# Side-chain swaps in a nanobody against a NifB/NifX family protein

A phenylalanine projects from a helix of the target, a NifB/NifX family molybdenum-iron cluster-binding protein from an unclassified Butyrivibrio (the sequence may be a single domain of it). Around this ring lie basic helix residues and a largely hydrophobic strand. All structures and outcomes here are computational predictions, judged at the interface rather than measured.

Target sequence: MSYLIAVATSDGEIIDTHFGHADSFLILEVDEDGNYEEIEERDVRSACGGGEDCVRCSGSIMNDVAENLKDVDFVLCARSGPHAEEVLRRYGIAILDVIMPIDKAVPKIHKFRERYRTNVLI

Starting nanobody: QVQLQESGGGLVQAGGSLRLSCAASGSIEDIYGAGWYRQAPGKEREFVAGITSGGTIYYADSVKGRFTISRDNAKNTVYLQMNSLKPEDTAVYYCAVSDYEISTDPLLWAFFMDYWGQGTQVTVSS

The predicted pose of the binder on its target:
Amino acid sequence: MSYLIAVATSDGEIIDTHFGHADSFLILEVDEDGNYEEIEERDVRSACGGGEDCVRCSGSIMNDVAENLKDVDFVLCARSGPHAEEVLRRYGIAILDVIMPIDKAVPKIHKFRERYRTNVLI
Amino acid sequence: QVQLQESGGGLVQAGGSLRLSCAASGSIEDIYGAGWYRQAPGKEREFVAGITSGGTIYYADSVKGRFTISRDNAKNTVYLQMNSLKPEDTAVYYCAVSDYEISTDPLLWAFFMDYWGQGTQVTVSS
Repeated sequence: MSYLIAVATSDGEIIDTHFGHADSFLILEVDEDGNYEEIEERDVRSACGGGEDCVRCSGSIMNDVAENLKDVDFVLCARSGPHAEEVLRRYGIAILDVIMPIDKAVPKIHKFRERYRTNVLI
Repeated sequence: QVQLQESGGGLVQAGGSLRLSCAASGSIEDIYGAGWYRQAPGKEREFVAGITSGGTIYYADSVKGRFTISRDNAKNTVYLQMNSLKPEDTAVYYCAVSDYEISTDPLLWAFFMDYWGQGTQVTVSS
């Protein structure tokens, strides 16, 4: 059974982007064997505004991002926060804060999923 | 290539103390995340304590208040001070480190830890 991972990335190679600063997510489909492919890039509104002057994050935009990602099992980003984690948890989405290459992160996520079966939030 | 060497294990009476050390050597320049795990016979390996590159510390509930994790960046060494030891603390203790920045739940760290020590036995007699 395949599942989806959304990645906050600026270059398509490294997980490097804040959840609230992302204006798109790279969507990966992972098969039963842990092989994956990029299937789309989803545009979203940045929850924390644009530019370096992000003073506040919008809760309503963050909910809209979560709704956009409701078919996704995992979100990988450089940093998120308790609000983003709380919102995504309500949609059954696990969010993980890591800075690492996508191709090293996906096998680790797959191994975790096989052992714990989408655990916790369901 | 990174090598982890645990030391400081042994036999101790209940109520006693031990200090475990985990020295990292090889090509790693910094320890981004470090943790201690333990495995008792016939049981799953479980999280004990962890410390992030930013200095945030986590403990398993079963050891909170009795164990203290610390690090010495100059020596690339992570420590676990274990006080008020109980027979149920008997296990092989493993250190693990990551060469990637991790700020997620320490329960998930085990899957993101790239390097693991060989383990050191801790035995607590009653």

Numbering runs sequentially along each chain and follows no antibody scheme. The phenylalanine is target F112. The starting nanobody, which is the first running best, meets the site mainly through CDR3, while its framework E44 forms a salt bridge with target R115.

## 1. Y100Q, I102T and F111Y

The first candidate combines Y100Q, I102T and F111Y in CDR3. Binder Y100 rests against target M100, P101 and K104 and hydrogen-bonds to that lysine. Binder I102 grazes target D97, and binder F111 lies against target K111, F112 and R115.

Predicted binding is weaker, and the complex cannot be modelled reliably. Each swap adds polarity, which may suit this surface poorly, but their effects cannot be separated.

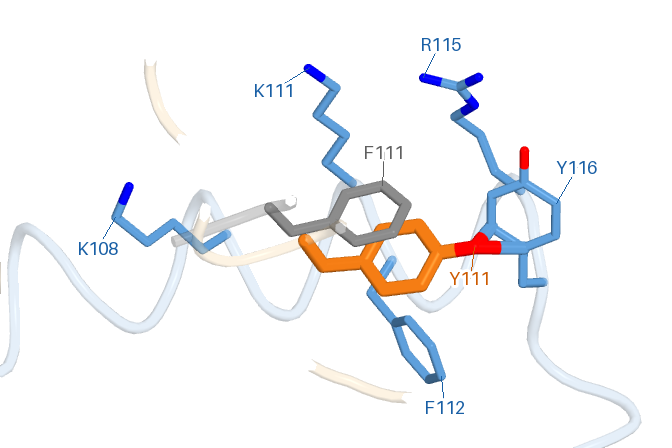
Binder F111Y near target K111, F112, R115 and Y116, with the old side chain gray, the new one orange and target residues blue. Here and below, any dashes link polar atoms that lie close in one sampled model; the text goes by what most predictions agree on, which may be fewer bonds.

## 2. Y100F

Y100F removes the hydroxyl from the binder tyrosine that contacts target M100, P101 and K104.

Predicted affinity falls, and the starting design stays. The placement is uncertain, so loss of the hydrogen bond to target K104 is only a possible cause.

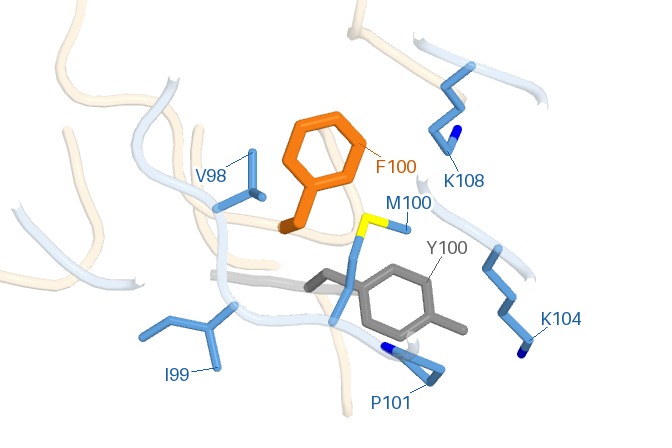
Binder Y100F with target M100, P101 and K104.

## 3. Y100F, S103N and L108M

Here Y100F accompanies S103N and L108M. Binder S103 makes a backbone hydrogen bond with target D97, and binder L108 touches target L96 and F112.

Predicted binding is stronger, and this candidate becomes the running best. Binder N103 keeps the backbone bond and adds packing against target D97, while binder M108 retains the leucine's partners. Binder F100 now contacts only target M100, and binder E101 loses its packing against target I99. Since Y100F alone is unfavorable, the gain probably comes from one or both of the other swaps, or from the combination.

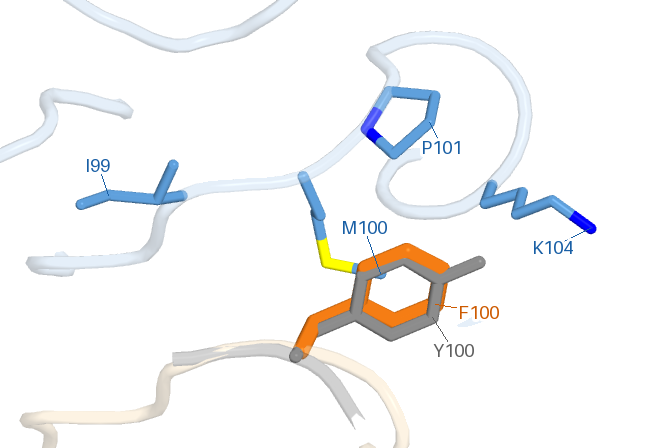
Binder Y100F with target I99, M100, P101 and K104.

## 4. F111V and D114N

F111V shrinks the binder ring that lies along target K111, F112, R115 and Y116. D114N neutralizes the binder aspartate that pairs with target K108.

Predicted affinity falls sharply, and no dependable arrangement emerges. Valine offers much less surface and asparagine cannot form a salt bridge, so either swap could be responsible.

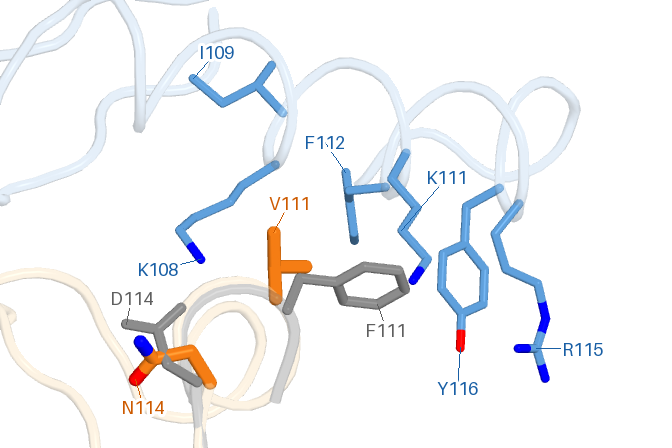
Binder F111V and D114N, laid onto the earlier design's pose, near target K108, K111, F112 and R115.

## 5. E101N

E101N shortens and neutralizes a CDR3 residue that only brushes target V98 and I99 in the running best.

The candidate is predicted to bind far more weakly, and its position on the target is unresolved. Such light contacts do not explain the loss. This residue's backbone bonds to target I99 in the starting design, so asparagine may disturb how the loop meets the strand.

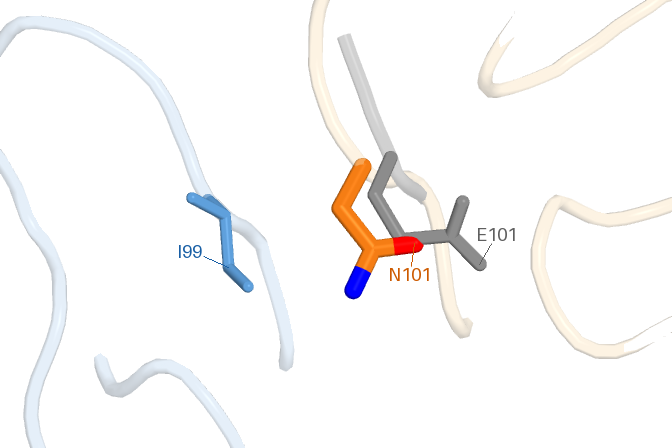
Binder E101N beside target I99.

## 6. T52N and I102V

T52N alters a CDR2 residue with no lasting target contact. I102V trims a CDR3 side chain that just reaches target D97.

Predicted affinity rises, and both swaps are carried forward. Binder N52 still has no steady partner, and binder V102 lightly touches target D97 and V98. The contacts reveal neither the cause nor which swap matters.

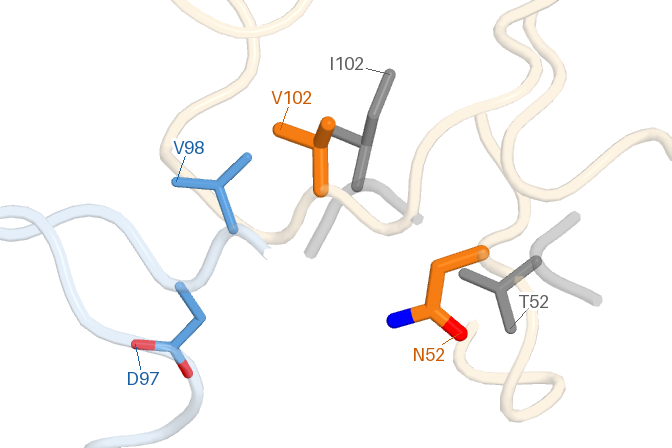
Binder I102V and T52N, with target D97 and V98.

## 7. L107E

L107E puts a carboxylate in place of the CDR3 leucine that sits against target F112 and Y116.

Predicted binding is much weaker. Binder E107 makes no steady contact, and the salt bridge between binder E44 and target R115 disappears. Binder M108 also loses target F74, and binder F111 loses target K111. A charge is costly to bury against aromatic rings, and its withdrawal probably loosens the neighboring contacts.

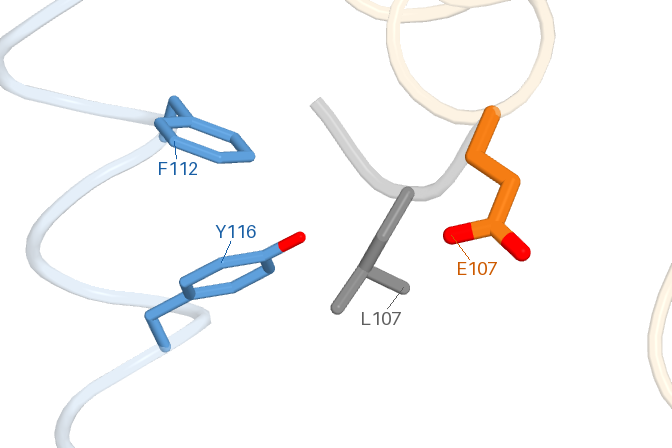
Binder L107E with target F112 and Y116.

## 8. F111Y

F111Y, now on its own, adds a hydroxyl to the binder ring that contacts target K111, F112, R115 and Y116.

Predicted affinity falls, so phenylalanine stays. The tyrosine keeps the other partners but loses target Y116. Its hydroxyl gains no evident hydrogen bond and may push the ring out of position.

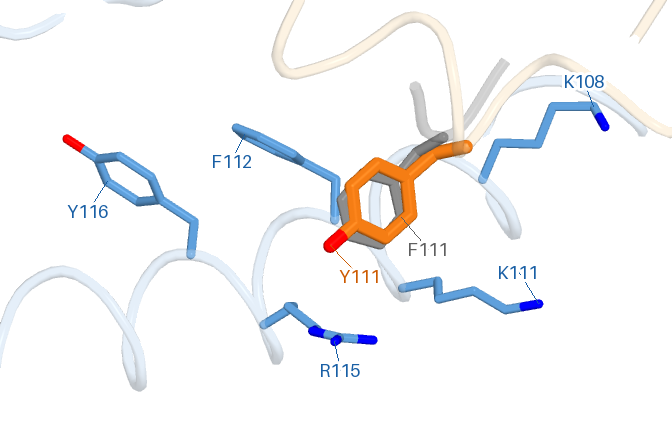
Binder F111Y among target K111, F112, R115 and Y116.

## 9. F100L

F100L substitutes a branched aliphatic side chain for the binder ring, which in the running best covers target M100, P101 and K104.

The result is a large drop in predicted affinity, with no trustworthy model of the complex. Hydrophobicity alone seems insufficient: a flat ring probably covers the proline and methionine better than leucine can.

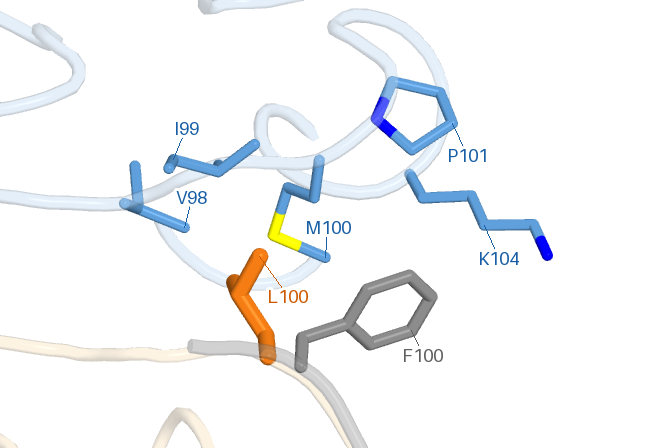
Binder F100L, laid onto the earlier design's pose, near target M100, P101 and K104.

## 10. M108I

M108I replaces the flexible binder methionine, which reaches target F74, L96 and F112, with a shorter, branched residue.

Predicted binding is essentially unchanged, and methionine is retained. Isoleucine keeps target L96 and F112 but not F74, suggesting that this last contact contributes little.

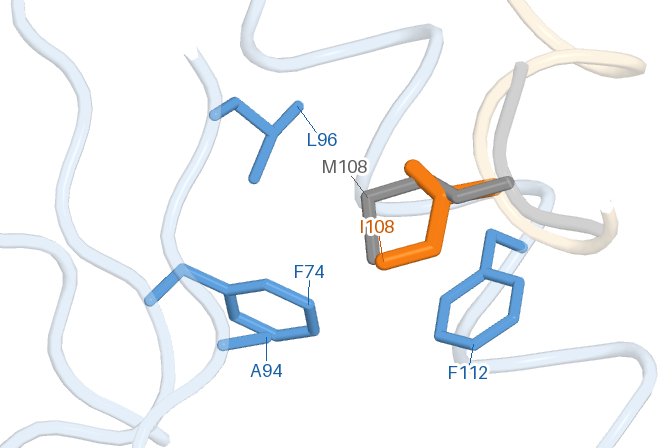
Binder M108I with target F74, L96 and F112.

## 11. D105P

D105P places proline at a CDR3 position where aspartate has no consistent target partner.

Predicted binding strengthens, making this the running best. Binder P105 meets target L121. Binder E101 regains packing with target I99, and binder V102 and F112 settle against target V98. Contacts lapse between binder M108 and target F74, binder F111 and target R115, and binder F112 and target L96. Proline plausibly stiffens the loop while replacing an unpaired charge with nonpolar surface.

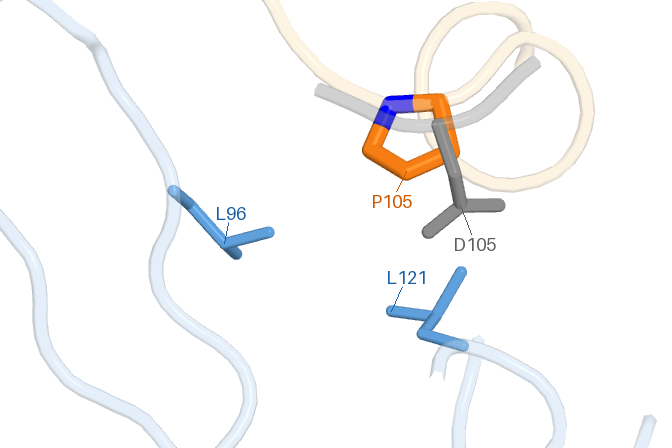
Binder D105P near target L96 and L121.

## 12. G33L

G33L adds a hydrophobic side chain in CDR1, where the glycine makes no steady contact with the target.

Predicted affinity rises substantially, and the swap is kept. Binder L33 does not engage the target either, and binder F112 loses a contact with target A105. The contacts do not account for the gain, although leucine might support CDR3 from within the nanobody.

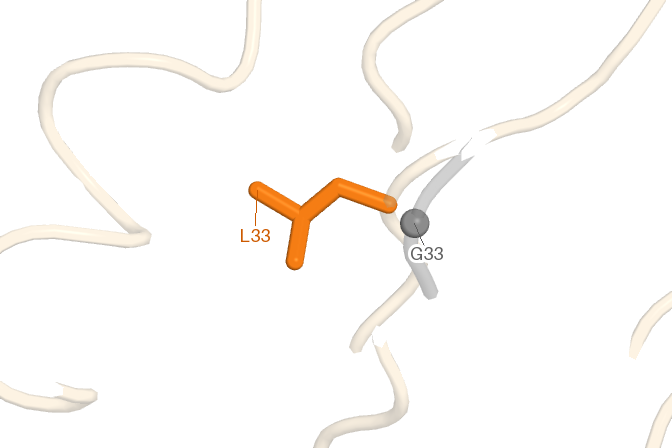
Binder G33L, with no target residue close enough to be drawn.

## 13. F100Y

F100Y restores the original hydroxyl to the binder ring lying against target M100, P101 and K104.

Predicted affinity holds about level, and phenylalanine stays. Tyrosine touches the same residues without recovering the hydrogen bond to target K104. Together with candidates 2 and 9, this suggests that the ring matters consistently, while the hydroxyl's value depends on the surrounding loop.

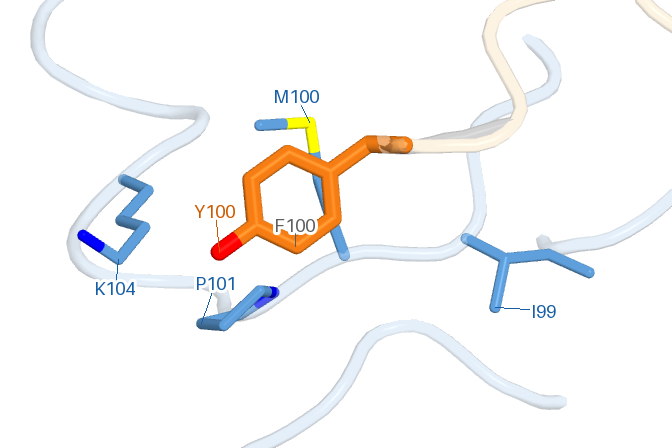
Binder F100Y with target M100, P101 and K104.

## 14. T104I

T104I exchanges the hydroxyl-bearing CDR3 residue that touches target L96 for a larger, nonpolar one.

There is no clear change in predicted binding, so threonine remains. Isoleucine likewise contacts only target L96, and its extra hydrophobic surface apparently finds nothing further to cover.

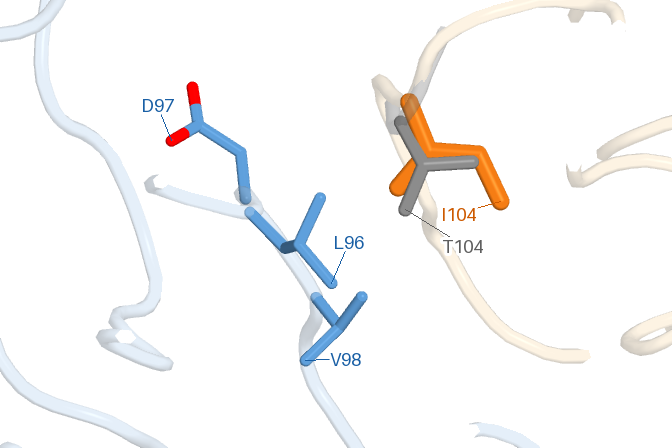
Binder T104I beside target L96, D97 and V98.

## 15. N103T and M108Y

N103T introduces a branched side chain where the binder backbone bonds to target D97. M108Y puts a bulky ring in place of the binder methionine that contacts target L96, F112 and L121.

Predicted binding weakens greatly, and the docking is too uncertain to interpret. Tyrosine may crowd a space that accepts aliphatic residues, or threonine may disturb the backbone pairing. Neither swap is tested alone.

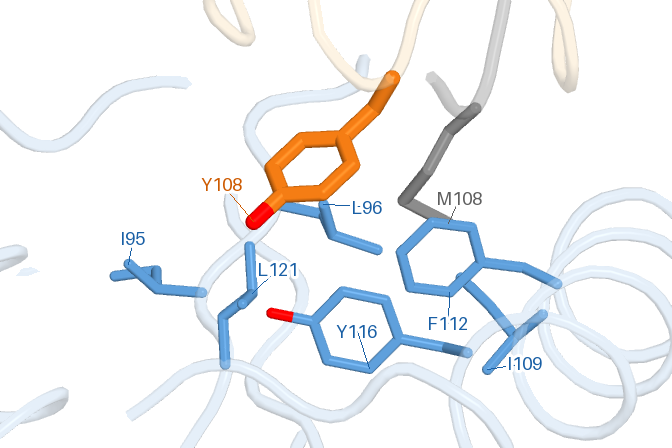
Binder M108Y among target L96, F112, Y116 and L121.

## 16. M108N and F111L

M108N makes the binder's contact with target L96, F112 and L121 polar. F111L removes the binder ring from beside target K111, F112, R115 and Y116.

Predicted affinity drops steeply, again without a reliable complex. Both positions border target F112, so an amide in nonpolar surroundings, the missing ring, or both could be at fault.

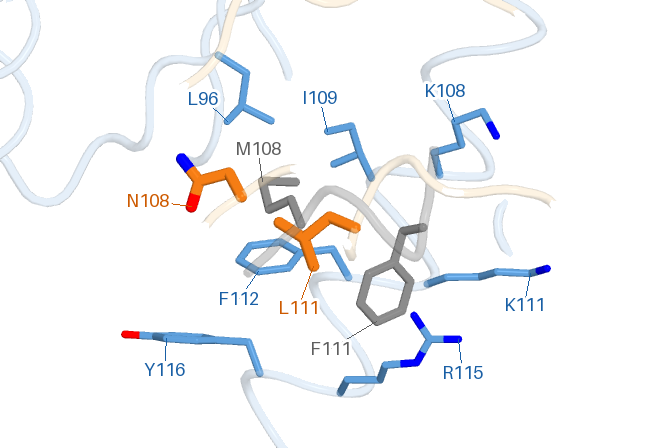
Binder M108N and F111L near target L96, K111, F112 and R115.

## What the predictions favor at this site

The overall best is candidate 12, carrying G33L, T52N, Y100F, I102V, S103N, D105P and L108M. Its interface is modelled with confidence, and its predicted binding is far stronger than that of the starting design.

Final nanobody: QVQLQESGGGLVQAGGSLRLSCAASGSIEDIYLAGWYRQAPGKEREFVAGINSGGTIYYADSVKGRFTISRDNAKNTVYLQMNSLKPEDTAVYYCAVSDFEVNTPPLMWAFFMDYWGQGTQVTVSS

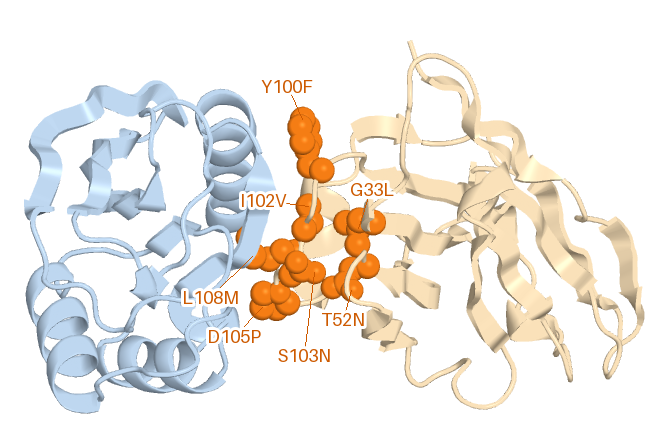
The final complex, with the target pale blue, the binder pale orange and side chains that differ from the start as orange spheres.

The predictions favor nonpolar cover around target F112: leucine at binder 107, a medium-sized aliphatic residue such as methionine or isoleucine at 108, and phenylalanine at 111. Proline at binder 105 extends this cover to target L121. Binder 100 favors an aromatic ring over target M100 and P101, and binder F112, never varied, contacts target V98, M100 and K108.

Along the target strand, binder E101 and N103 make backbone hydrogen bonds with target I99 and D97, while binder 104 accepts threonine or isoleucine. Binder E44 and D114 form salt bridges with target R115 and K108, though neither is tested in isolation. Away from the target, leucine is strongly preferred to glycine at binder 33.

The predictions argue against glutamate at binder 107, leucine at 100, asparagine at 101 and tyrosine at 111. Smaller residues at 111, tyrosine or asparagine at 108, threonine at 103 and loss of the charge at 114 also merit caution, although that evidence comes only from combined swaps.